# Side-chain requirements of a nanobody designed against ribonuclease VapC

The target was the bacterial ribonuclease VapC.

Target sequence: MKYMDASALVPLIVAEPGSRLAQAWLLEDDHVVTWAWTRTEITSAIERRAREGALTRRQRRTVLDRLRSFAAGWDEVIDVLSVRARANAVLARHPLRAADAGQLGAALLVNEQLSDPLVFLCLDQRLSDAAEREGLGVADTGD

Starting nanobody, numbered sequentially along the chain: QVQLQESGGGLVQAGGSLRLSCAASGNSLSDYVMGWYRQAPGKEREFVAAIFFGDTTYYADSVKGRFTISRDNAKNTVYLQMNSLKPEDTAVYYCASILGRYWGQGTQVTVSS

Predicted starting complex, target first:
Amino acid sequence: MKYMDASALVPLIVAEPGSRLAQAWLLEDDHVVTWAWTRTEITSAIERRAREGALTRRQRRTVLDRLRSFAAGWDEVIDVLSVRARANAVLARHPLRAADAGQLGAALLVNEQLSDPLVFLCLDQRLSDAAEREGLGVADTGD
Amino acid sequence: QVQLQESGGGLVQAGGSLRLSCAASGNSLSDYVMGWYRQAPGKEREFVAAIFFGDTTYYADSVKGRFTISRDNAKNTVYLQMNSLKPEDTAVYYCASILGRYWGQGTQVTVSS
């Protein structure tokens, strides 16, 4: 089981830099956990690419269909208030954006129910460093 | 729900070729990451190949250069072309949707010396 944030999931749906790394992560262990807001963050990233002309109307529809199918296969943290409490605490300790704090807060909530550190996967080094400082596992650079 | 059915297995001599097919009923396979896995007698199931969105492919080191995964969206089917077969390729081959957690029933491939 691993937590994947939006930055780790977007490259699986839209071909871009980081796609190979994200694909390798998924093939290593496909038991993915994320949280309720992650799908909105991914939708935002897709719509931004469409507005910027990086996706045609047909490509946008295809990518949204892929997101629906992909999201059906992951587990989601839905306890938004518990996530919010942890996100607020994380913001006091680390220089993170609110969205990144939400991701980390959700991962910490899941990690509390585990014996071993939950692995937290993202493409943002600042968020990865914060996750490691919070006691989560992070990607090995050789993976 | 997606139901997956493998076919194309059989007995083949070493150095030979087989093409496995995985037909889906229900949802379109184009919306899933699809893969092939295999399990030899007395061994754990192992990854063979995967095909991602945009038809990017991955292969296990043991099959790289000999096996090719592909798909035909019109037939809602994923294929595994297996060339230069070796006795160690003998296994039950399973089609699966990666992350979606759908599995086929498997098809036996036996490679004789």

All structures and effects described here were predicted by computation, and none was measured in an experiment.

## Step 1: F53G

The mutation F53G, in CDR2 of the binder, was predicted to be strongly deleterious relative to the starting design, which remained the reference. Phe53 had rested against Leu12, Ile13, Arg66 and Phe70 of the target, a largely hydrophobic patch. With glycine in its place, the binder could not be positioned reliably. Glycine has no side chain, so the mutation probably left this patch uncovered, and it may also have loosened the loop.

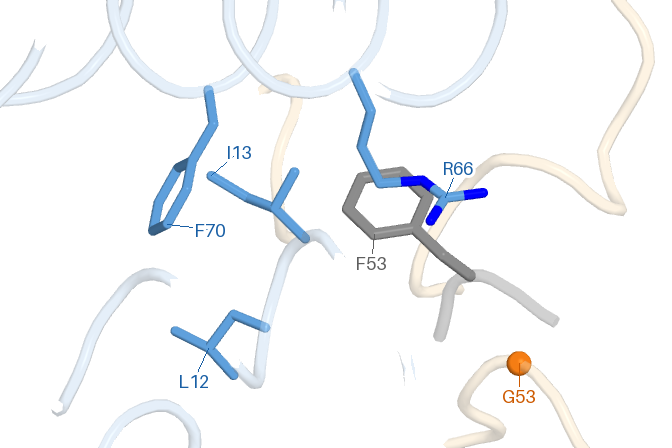
F53G beside target Leu12, Ile13, Arg66 and Phe70, with the old side chain in gray, the new residue in orange and target residues in blue. Only one of the repeated predictions is pictured each time, with dashes for its possible hydrogen bonds; some don't hold up in repeat predictions, and the text doesn't count them.

## Step 2: T56I

T56I, also in CDR2, was predicted to improve binding, and this variant became the reference. Thr56 had only grazed Arg20 and Gln23 of the target, and Ile56 made similarly faint contact with Gln23. Isoleucine keeps the branched shape of threonine but is larger and lacks the hydroxyl group. These marginal contacts did not explain the gain.

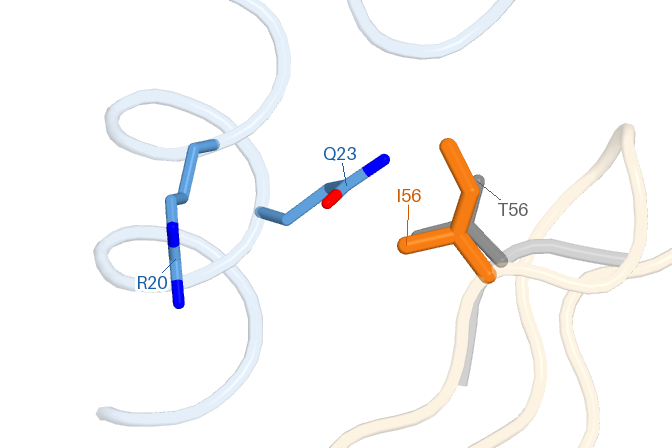
T56I with target Arg20 and Gln23.

## Step 3: F53Q

F53Q was computed to be highly unfavorable and was discarded. Whereas the reference held its phenyl ring against target Leu12, Ile13, Arg66 and Phe70, the variant had no dependable binding mode. Glutamine offers considerable reach, but its flexible chain ends in a polar amide, presumably a poor partner for a mostly nonpolar surface.

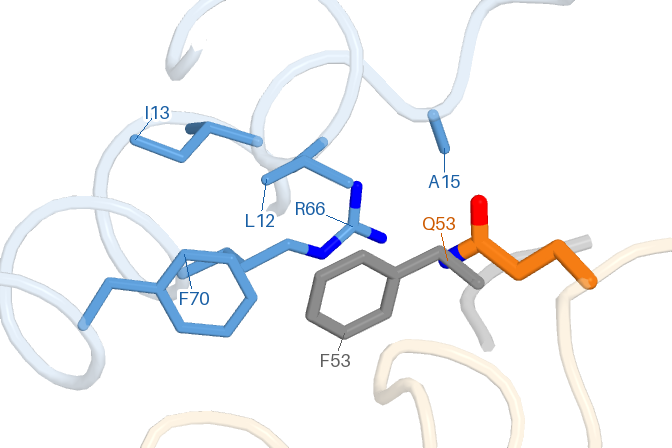
F53Q with target Leu12, Ile13, Ala15, Arg66 and Phe70.

## Step 4: F53V

F53V was predicted to impair binding severely, leaving the reference unchanged. Val53 lay against Ala15 and Arg66 of the target, but no longer engaged Leu12, Ile13 or Phe70. A backbone hydrogen bond between binder Asp31 and target Ser69 also disappeared. Hydrophobic character alone therefore seemed insufficient, most likely because valine was too short to span the patch that phenylalanine had covered.

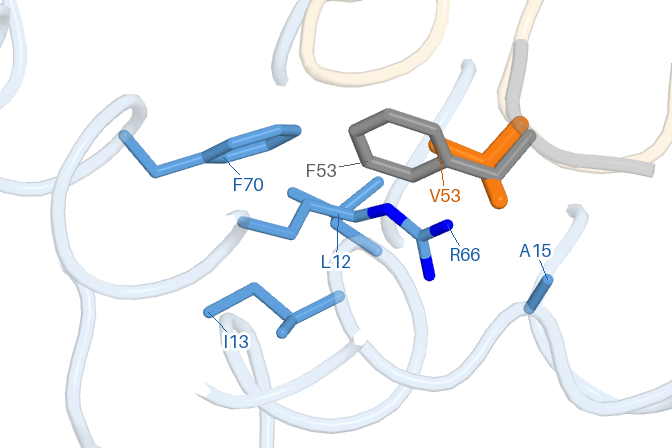
F53V among target Leu12, Ile13, Ala15, Arg66 and Phe70.

## Step 5: F52Y

At the neighboring CDR2 position, F52Y was predicted to be strongly deleterious and was not retained. In the reference, Phe52 sat against Gln23 and Leu27 on a target helix, whereas the placement of the tyrosine variant was uncertain. The two residues differ only by a hydroxyl group. One interpretation was that the site had neither room nor a hydrogen-bonding partner for a polar group at the tip of the ring.

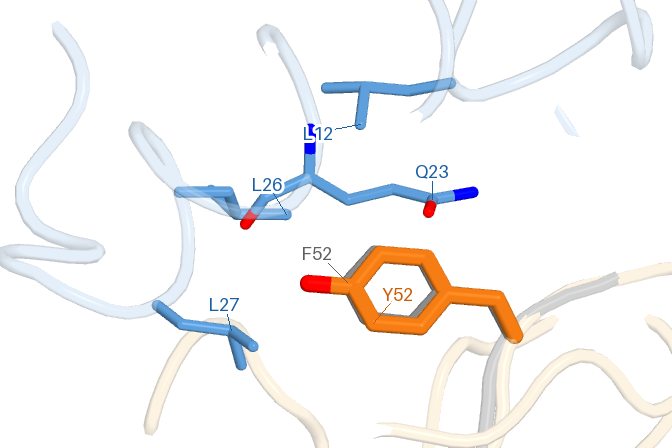
F52Y, with the variant superimposed on the earlier design's pose, beside target Leu12, Gln23, Leu26 and Leu27.

## Step 6: F52R

The computed effect of F52R was large and unfavorable, so Phe52 was kept. The mutation removed the ring that had met target Gln23 and Leu27, and no well-defined complex emerged. Arginine is long and charged, and is costly to remove from water. Together with the tyrosine result, this suggested that the position required a nonpolar side chain of closely matched shape.

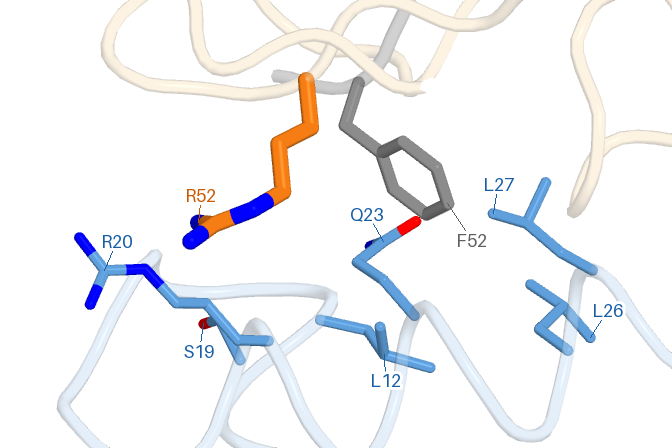
F52R with target Leu12, Ser19, Arg20, Gln23, Leu26 and Leu27.

## Step 7: F53M

F53M was predicted to impair binding greatly, and the reference stood. No reliable arrangement replaced the contacts of Phe53 with target Leu12, Ile13, Arg66 and Phe70. Methionine is hydrophobic and approaches phenylalanine in size, but it is flexible and lacks a flat face. The losses with glycine, glutamine, valine and methionine were all consistent with a need for a rigid aromatic ring here.

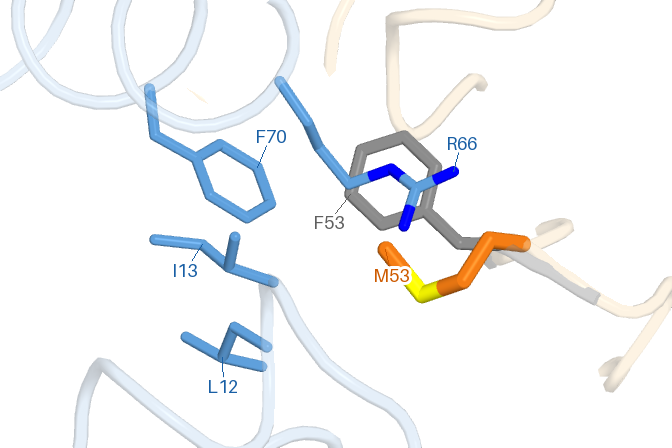
F53M beside target Leu12, Ile13, Arg66 and Phe70.

## Step 8: Y32I

In CDR1, Y32I was predicted to be deleterious, though less so than the mutations at positions 52 and 53, and it was dropped. Tyr32 had leaned on Ser69 of the target, which Ile32 scarcely reached. The shorter, branched side chain probably covered this part of the helix less well than a broad ring did.

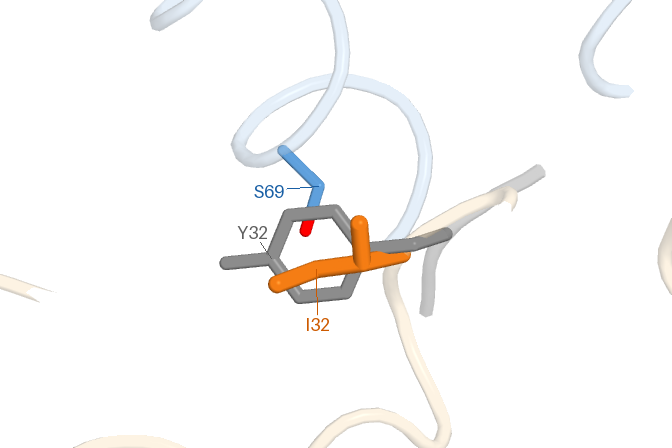
Y32I with target Ser69.

## Step 9: S97D

S97D, in CDR3, was computed to be highly unfavorable and was not carried forward. Ser97 had made only glancing contact with target Asp30, yet the variant could not be placed on the target with any certainty. Repulsion between the new carboxylate and Asp30 was a plausible cause, as was a disturbance of the CDR3 conformation. The contacts could not distinguish between these explanations.

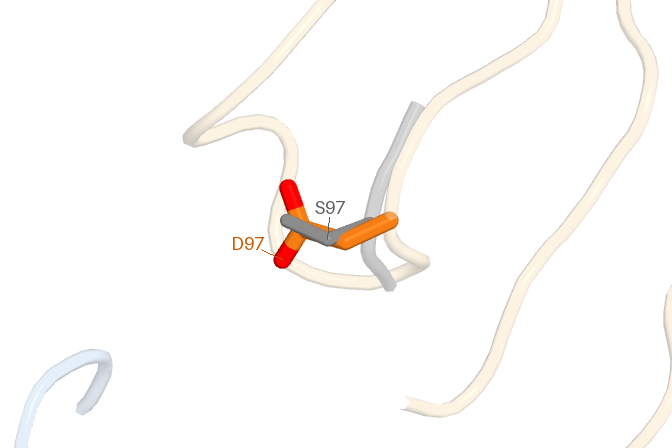
S97D, with no target residue close enough to be drawn.

## Step 10: G100N

The CDR3 mutation G100N was predicted to be beneficial and joined T56I in the reference. Gly100 had formed a backbone hydrogen bond with target Asp30, whereas Asn100 bonded to the backbone of target Ser69. The backbone of Asp30 acquired a hydrogen bond from binder Arg101, so the loop was now tied to separate parts of the target.

Other contacts shifted as well. Binder Tyr58 came to rest on target Ala24 and lost its hydrogen bond to Gln23. Binder Asp31 was no longer close to the like charge of target Asp65, and it gave up its backbone hydrogen bond with Ser69. The benefit may thus have come from a broader adjustment of the interface as well as from the new amide.

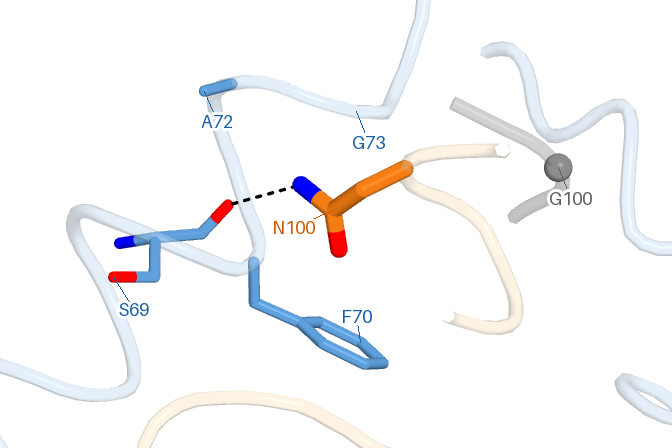
G100N, with the old binder superimposed on the new pose, beside target Ser69, Phe70, Ala72 and Gly73.

## Step 11: Y32F

Y32F was predicted to be neutral, and the reference kept its tyrosine. Phe32 lay against target Ser69 much as Tyr32 had. Set beside the loss with isoleucine, this implied that the ring was the useful feature at this position and that the hydroxyl group contributed little.

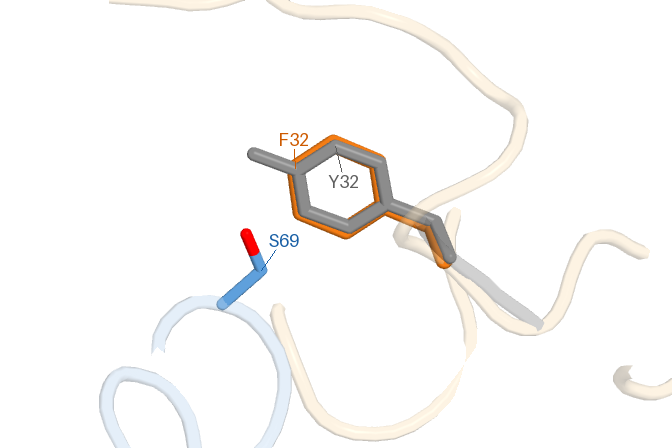
Y32F beside target Ser69.

## Step 12: S30E

S30E, in CDR1, left predicted binding essentially unchanged and was not adopted. Ser30 had brushed target Arg66, and Glu30 made only light contact with Thr62 and Arg66, without forming a salt bridge. Binder Asp31 also returned to the vicinity of the negatively charged target Asp65. Position 30 appeared too peripheral for the added charge to offer a net advantage.

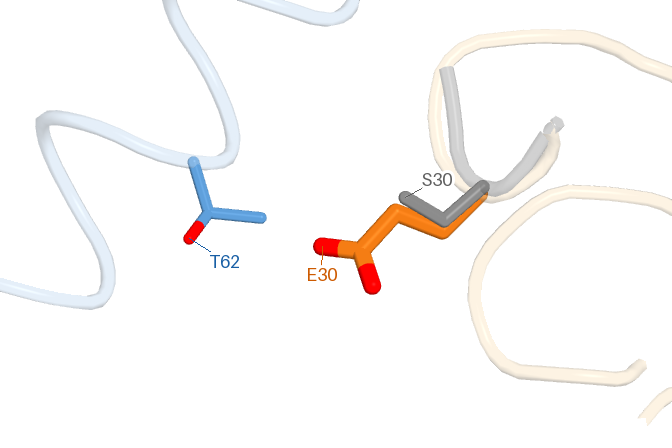
S30E with target Thr62.

## Step 13: I56A

I56A was computed to be neither favorable nor unfavorable, so Ile56 stayed. In the current reference, isoleucine skimmed Ala15, Ser19 and Gln23 of the target, while alanine retained only a faint contact with Gln23. The bulk of isoleucine therefore seemed dispensable. The earlier benefit of T56I might have reflected the removal of threonine, although the two steps were made in different backgrounds.

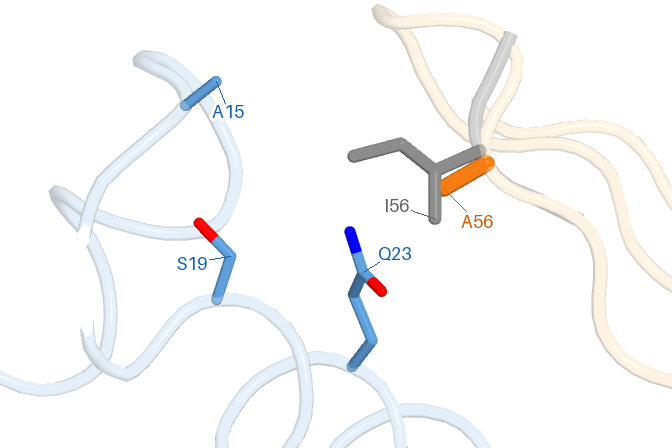
I56A with target Ala15, Ser19 and Gln23.

## Step 14: Y58H

In CDR2, Y58H was predicted to be neutral and did not displace the reference. Tyr58 had lain against target Ala24 and Leu27. His58 instead met Gln23 and Leu27 and formed a hydrogen bond with Gln23, while binder Phe52 gained contact with target Leu26. These additions may have been offset by the smaller, more polar ring and the loss of contact with Ala24.

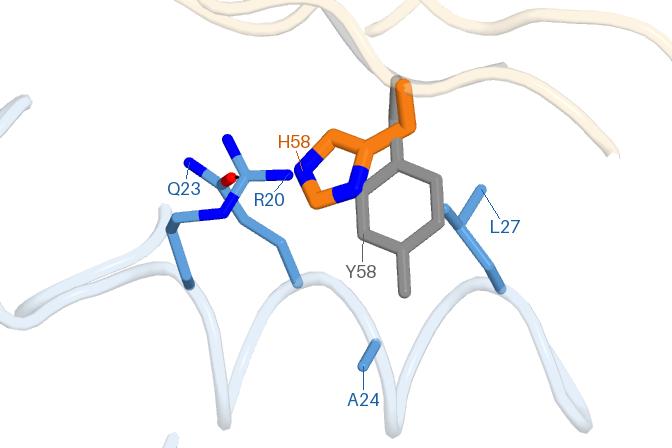
Y58H with target Arg20, Gln23, Ala24 and Leu27.

## Step 15: Y58W

Y58W was predicted to improve binding and was taken into the reference. Trp58 preserved the contacts of tyrosine with target Ala24 and Leu27, extended along the helix to Arg20 and Gln23, and formed a hydrogen bond with Gln23. Binder Ala50 lost its contact with target Leu27. Because histidine had also bonded to Gln23 without a net gain, the wider coverage of the indole ring was the likelier source of the improvement.

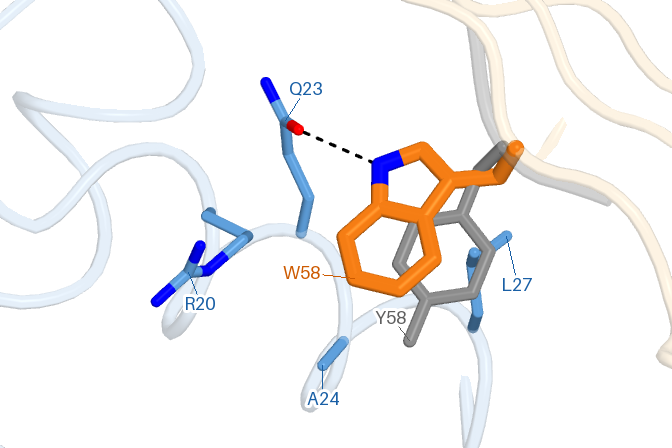
Y58W with target Arg20, Gln23, Ala24 and Leu27.

## The design combining T56I, G100N and Y58W

The best design overall carried T56I, G100N and Y58W. It was computed to be far more favorable than the starting nanobody, and its interface was modelled with confidence.

Final sequence: QVQLQESGGGLVQAGGSLRLSCAASGNSLSDYVMGWYRQAPGKEREFVAAIFFGDITWYADSVKGRFTISRDNAKNTVYLQMNSLKPEDTAVYYCASILNRYWGQGTQVTVSS

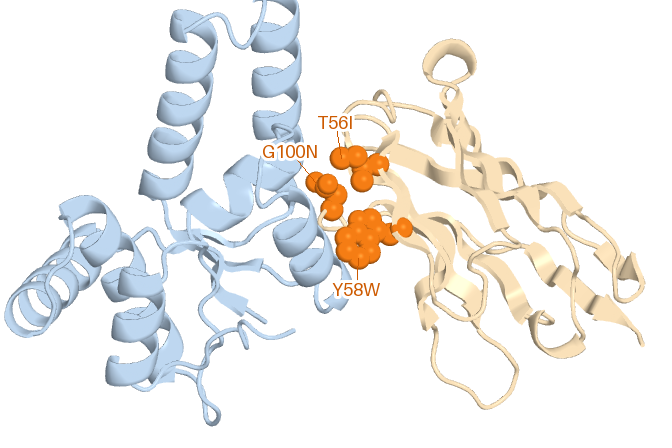
The whole final complex, with the target in pale blue, the binder in pale orange and the side chains changed by T56I, G100N and Y58W as orange spheres.

The predictions favored a binder that covered the target's helices with aromatic side chains from CDR2. Phe53 occupied the patch formed by target Leu12, Ile13, Arg66 and Phe70, and Phe52 lay against Leu12, Gln23, Leu26 and Leu27. Neither phenylalanine tolerated any replacement tried. Binder position 58 was best served by the large ring of tryptophan, while either tyrosine or phenylalanine suited position 32, opposite target Ser69.

In CDR3, the favored design combined hydrophobic contact with hydrogen bonds to the target backbone. Binder Ile98 met target Leu26 and Asp30, and binder Leu99 nestled among Leu26, Val32, Phe70, Gly73 and Trp74. Asn100, preferred over glycine, bonded to the backbone of target Ser69. Binder Arg101 bonded to the backbones of target Asp30 and Gly73 and formed a salt bridge with Asp30. Elsewhere, binder Val33 and Phe47 rested on target Phe70 and Leu27, respectively. Of these binder positions only 100 was varied, so the roles of the others were inferred from the modelled structure alone.

Positions 30 and 56 lay at the rim and allowed some variation, accepting glutamate and alanine, respectively. The changes that the predictions argued against were a non-aromatic residue at position 53, an added hydroxyl group or charge at 52, loss of the ring at 32, and aspartate at 97, near the target's Asp30.